# Substitutions in a minibinder against a Steinernema NR LBD domain-containing protein

The binder covers a largely helical surface of an NR LBD domain-containing protein from Steinernema, where a hydrophobic patch is bordered by charged side chains and a loop. Every structure and binding effect described here is predicted by computation, not measured.

Target sequence: MEKATRTAVTITIRADVPLIIEMLRTSFPPYYNFSSEQRSIYFRNFIGHFFVVDPAYRTSLLFPDENDQRYTMQCEQLYFCIDDMADYYREDSHVDVDEAVRMFSPMFQMIRAHLKEPMVNLGLTKPEMIAVLGLCLLADGKEGASEESAEQCAAARQILYRELFEECKANAGEENVSVRLGTIIGLVPSVMKLSTKFVSKLSIAKLFGIMEFDPKIYNLFPDTI

Starting binder, 63 residues: MSEEERAVEEFRRELREFYERFGPFAAALLFLVTHRRLRRKGILSSEEALEIYREVVEEMERR

The binder's second helix lays Leu29, Leu32 and Val33 on the patch, which includes target Met23, Phe50 and Ile130. Its first helix reaches target Lys126 and Glu167, and its third runs past target Leu19 and Glu22. Each design is built on, and compared with, the best so far, the incumbent.

## Arg36Gln + Arg37Tyr

Arg36Gln + Arg37Tyr is expected to give a far weaker binder. On the second helix, Arg36 forms salt bridges with target Asp16 and Asp54, which neutral glutamine cannot, although it hydrogen-bonds to target Arg58 and Gln74. Tyr37 only grazes the loop where Arg37 rested. The lost charge pairing is a likely cause.

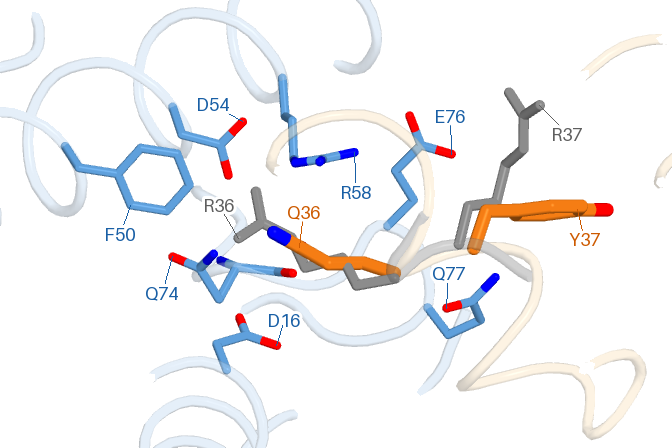
Arg36Gln + Arg37Tyr near target Asp16, Asp54 and Glu76, with old side chains gray, new ones orange and target residues blue. The close-ups each come from a single predicted structure, whose polar contacts are dashed; the description keeps to bonds found in a majority of the models.

## Arg21Tyr + Phe25Ser + Leu32Met

Arg21Tyr + Phe25Ser + Leu32Met is computed to be unfavorable. The first helix loses its salt bridge to target Glu167, and the small serine gives up the ring's contacts with target Gly134, Leu138 and Leu160. Methionine keeps leucine's partners, so lost packing at position 25 is a plausible explanation.

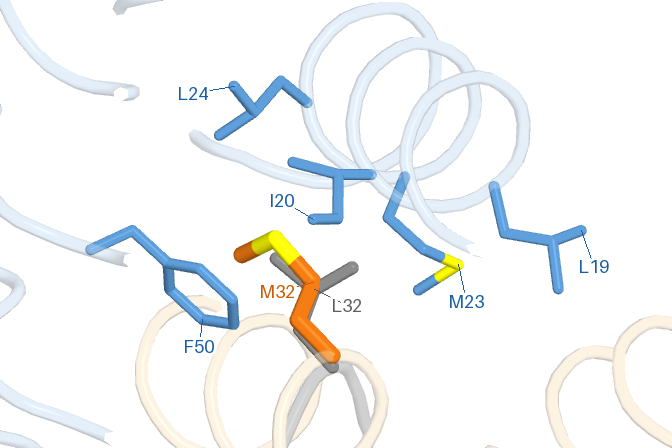
Leu32Met among target Ile20, Met23, Leu24 and Phe50.

## Ala28Phe + Leu32Ala

With Ala28Phe + Leu32Ala, predicted binding is far weaker. The binder cannot be placed reliably, leaving no new contacts to interpret. A ring may crowd target Met23, while alanine would probably underfill the space Leu32 occupies.

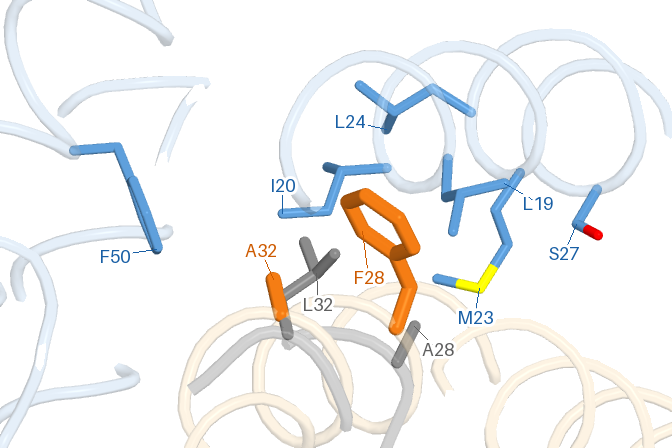
Ala28Phe + Leu32Ala with target Ile20, Met23 and Phe50.

## Ala28Gly + Arg40Ser

Ala28Gly + Arg40Ser is computed to be strongly favorable, and this design becomes the incumbent. Gly28 only brushes target Met23, against which alanine sat, and Ser40 retains target Cys75 but releases Leu78. Binder Leu29 and Leu32 now both reach target Phe46. Smaller residues may let the helix settle more closely, though neither substitution is tested alone.

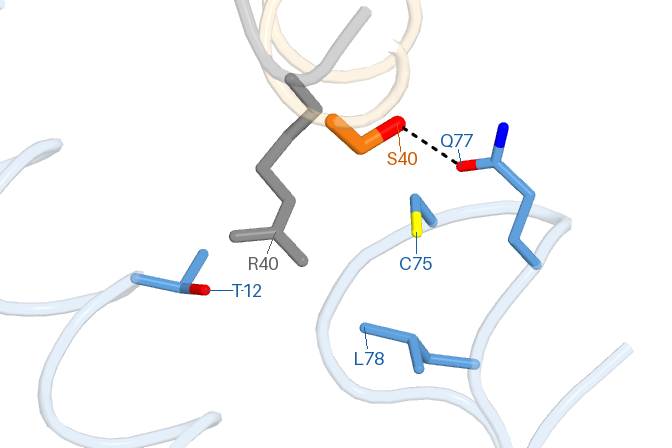
Arg40Ser beside target Cys75, Gln77 and Leu78.

## Phe18Tyr + His35Gly

A weaker binder is expected from Phe18Tyr + His35Gly. Tyrosine keeps the contacts with target Pro127 and Ile130, while glycine loses target Leu19. His35Gly is tolerated in a later design, which suggests that the hydroxyl may suit its nonpolar surroundings poorly.

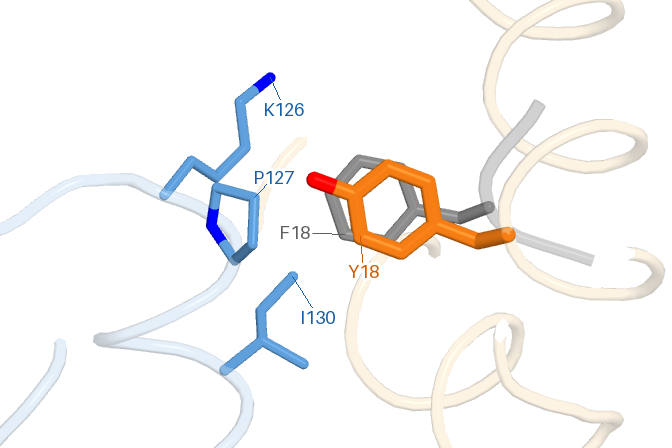
Phe18Tyr against target Lys126, Pro127 and Ile130.

## Phe25Leu + Thr34Glu + Arg37Val

Phe25Leu + Thr34Glu + Arg37Val is expected to make a stronger binder, and all three are carried forward. Leu25 stays against target Leu137 and Leu138, and the binder backbone at 24 and 25 gains hydrogen bonds to target Ser27. Glu34 adds a salt bridge to target Lys126, which threonine merely touched. Val37 trades a salt bridge with target Glu76 for packing against target Arg58 and Cys75. Any of these could contribute.

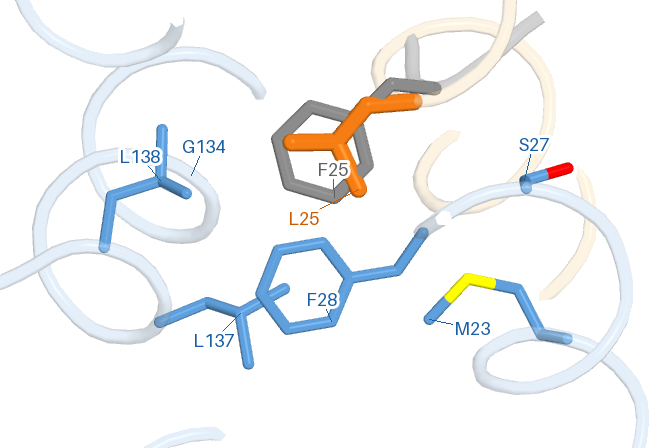
Phe25Leu near target Ser27, Leu137 and Leu138.

## Arg21Tyr + Phe22Asp

Arg21Tyr + Phe22Asp is computed to be neutral, so the incumbent stays. The salt bridge to target Glu167 disappears, and Asp22 leaves target Pro127 while placing a negative charge beside target Glu163. Both changes look costly, so the contacts do not explain the tolerance.

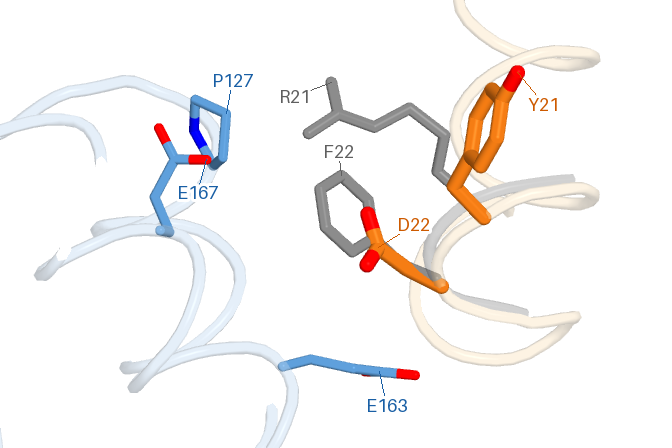
Arg21Tyr + Phe22Asp near target Pro127, Glu163 and Glu167.

## Phe22Leu + Phe31Leu + Glu34Gly

Phe22Leu + Phe31Leu + Glu34Gly is computed to be strongly unfavorable. Leu22 keeps the ring's partners, but Leu31 no longer reaches target Met23 and Gly34 abandons target Lys126. Glycine may also loosen the helix. The damage probably comes from the second helix, though positions 31 and 34 cannot be separated.

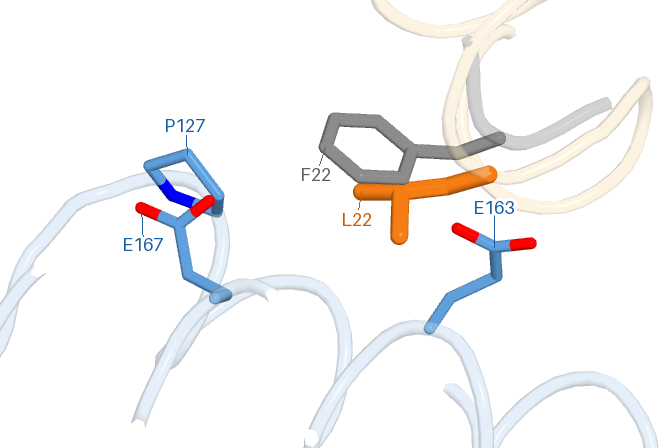
Phe22Leu beside target Pro127 and Glu163.

## Phe22Tyr + Ser40Gln

Predicted binding is essentially unchanged by Phe22Tyr + Ser40Gln. The new hydroxyl hydrogen-bonds to target Glu167, and Gln40 to the backbone of target Cys75. Such peripheral bonds may do little more than replace bonds to water.

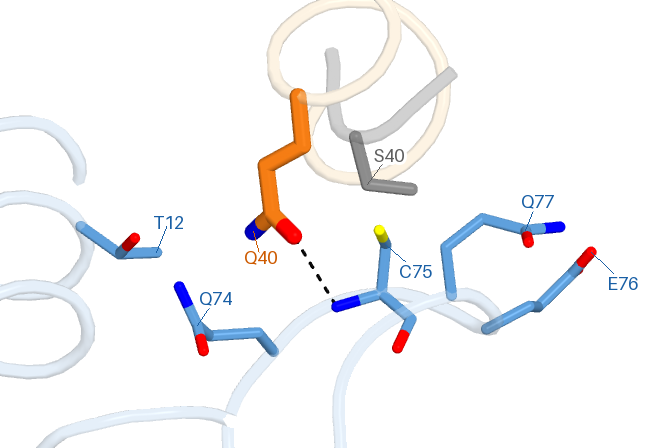
Ser40Gln near target Thr12, Gln74 and Cys75.

## Leu32Glu + Arg36Leu

The design with Leu32Glu + Arg36Leu is expected to be a weaker binder. Glu32 loses target Leu19, Met23 and Phe46 and brings a carboxylate close to target Asp16. Leu36 still touches target Phe50 but cannot pair with the aspartates. Both chemistries appear mismatched: an acid on the hydrophobic patch and a hydrocarbon facing acids.

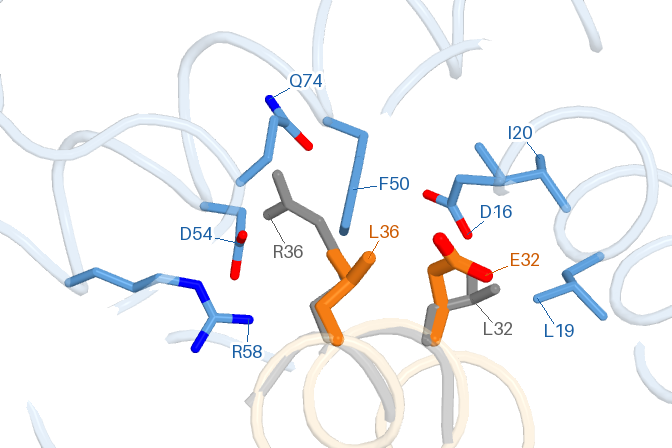
Leu32Glu + Arg36Leu with target Asp16, Phe50 and Asp54.

## Arg21Glu + Tyr53Asp

A far weaker binder is expected with Arg21Glu + Tyr53Asp. Glu21 loses the bridge to target Glu167. On the third helix, Asp53 keeps a hydrogen bond to target Ser27 but lacks the ring that covered target Met23 and Thr26. Since losing Arg21 can be tolerated, the ring is the likelier cause, although charge reversal may add to it.

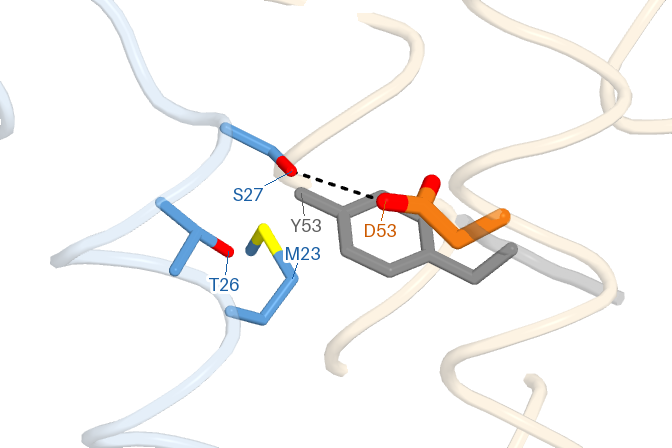
Tyr53Asp beside target Met23, Thr26 and Ser27.

## Phe22Arg + Arg39Lys

Phe22Arg + Arg39Lys is computed to make little difference. Arg22 takes over the salt bridge to target Glu167 from binder Arg21, and Lys39 preserves the one to target Asp16, so charge pairing is broadly conserved.

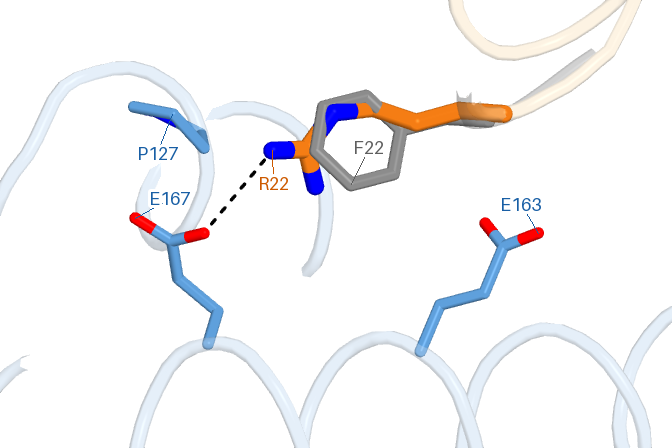
Phe22Arg near target Pro127, Glu163 and Glu167.

## Leu25Ile + His35Ala

Leu25Ile + His35Ala is expected to match the incumbent. Ile25 keeps target Leu138 and exchanges target Leu137 for Phe28, while its backbone bond to target Ser27 goes. Ala35 drops the hydrogen bond to target Asp16. Neither bond seems essential.

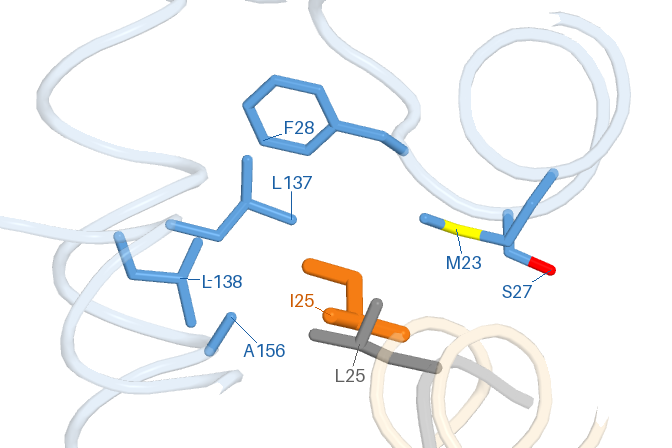
Leu25Ile among target Ser27, Phe28, Leu137 and Leu138.

## Glu14Leu + Leu30Ile + His35Gly

The computed effect of Glu14Leu + Leu30Ile + His35Gly is negligible. Leu14, on the first helix, forfeits a salt bridge to target Lys126, and Gly35 lets go of target Asp16 and Leu19. Ile30 gains target Ile130, which may compensate, and binder Glu34 remains to pair with the lysine.

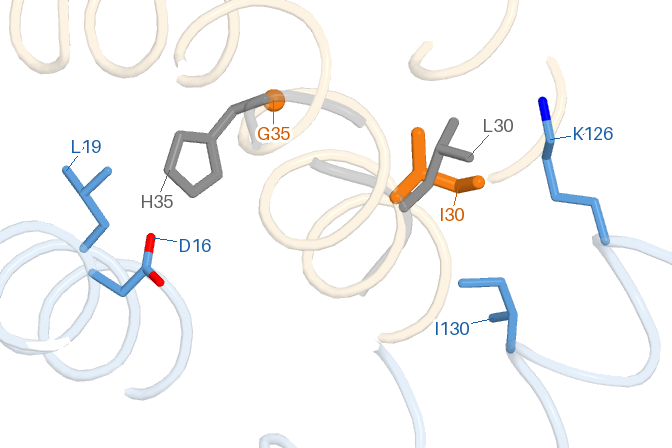
Leu30Ile + His35Gly with target Asp16, Leu19, Lys126 and Ile130.

## Leu29Ile + Glu34Gln + Ser40Pro

Leu29Ile + Glu34Gln + Ser40Pro leaves predicted binding about level. Isoleucine meets the same target residues as leucine: Phe46, Ile130 and Leu133. Gln34 holds target Lys126 by a hydrogen bond in place of the salt bridge, and Pro40 only skims the loop. A polar partner for the lysine may be enough at position 34.

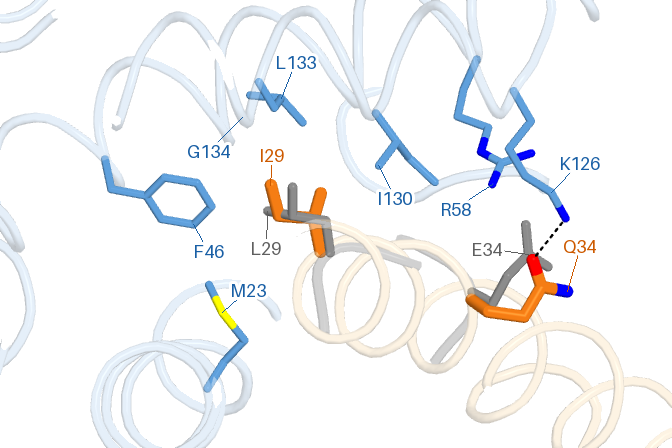
Leu29Ile + Glu34Gln near target Phe46, Lys126, Ile130 and Leu133.

## Phe18Trp + Pro24His

Phe18Trp + Pro24His is computed to be neutral. The larger ring still covers target Pro127 and Ile130, and His24, at the start of the second helix, adds a hydrogen bond to the backbone of target Thr26. Losses elsewhere, including the bridge to target Glu167, may offset that gain.

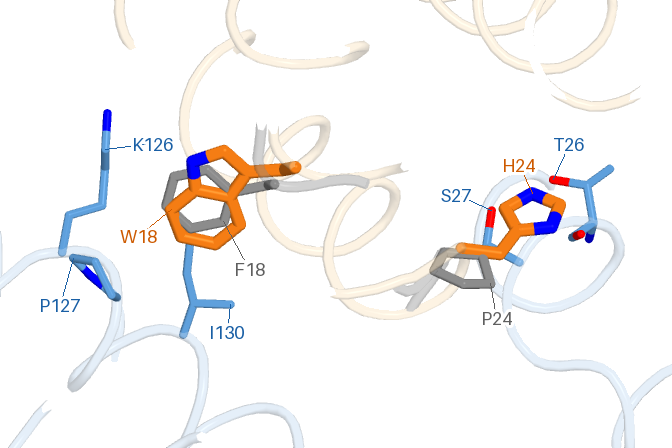
Phe18Trp + Pro24His with target Thr26, Ser27, Pro127 and Ile130.

## Arg36Lys + Ser46Ala

A binder of similar strength is expected from Arg36Lys + Ser46Ala. Lysine keeps the salt bridges to target Asp16 and Asp54, suggesting that positive charge matters more here than arginine's shape. On the third helix, Ala46 rests against target Leu19 as serine did.

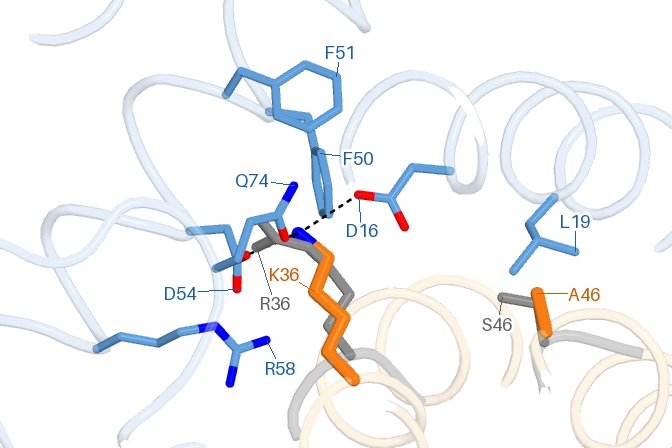
Arg36Lys + Ser46Ala near target Asp16, Leu19 and Asp54.

## What this target wants from a binder

The best design carries Phe25Leu + Ala28Gly + Thr34Glu + Arg37Val + Arg40Ser. It is expected to be a far stronger binder than the start, and its interface is modelled with confidence.

Final sequence: MSEEERAVEEFRRELREFYERFGPLAAGLLFLVEHRVLRSKGILSSEEALEIYREVVEEMERR

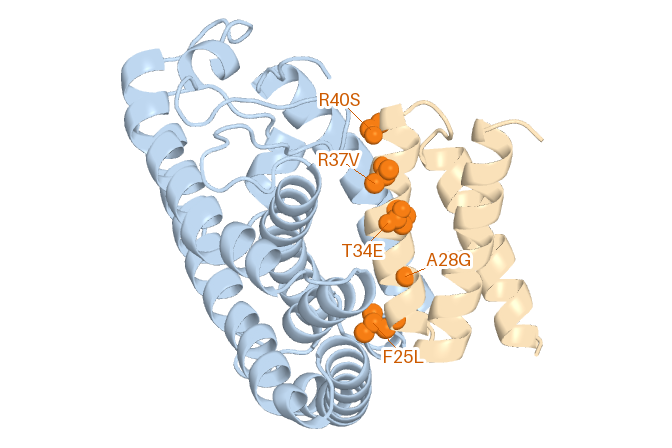
The whole final complex, with the target pale blue, the binder pale orange and side chains that differ from the start as orange spheres.

The predictions favor a hydrophobic face on the binder's second helix: leucine or isoleucine at 25 and 29, with Phe31 and Leu32 over target Met23. Aromatic rings flank it, with phenylalanine or tryptophan at 18 and tyrosine at 53. The largest computed gain comes with small residues at 28 and 40 together.

Around that core, they favor arginine or lysine at binder positions 36 and 39, facing the target's aspartates, and glutamate or glutamine at 34, facing target Lys126. Binder positions 22 and 35 accept varied side chains, and extra peripheral hydrogen bonds bring no evident gain.

They argue against bulk at 28, a small or acidic residue at 32, an uncharged residue at 36, tyrosine at 18, serine at 25, glycine at 34 and aspartate at 53. Each of these preferences is inferred from substitutions made in combination.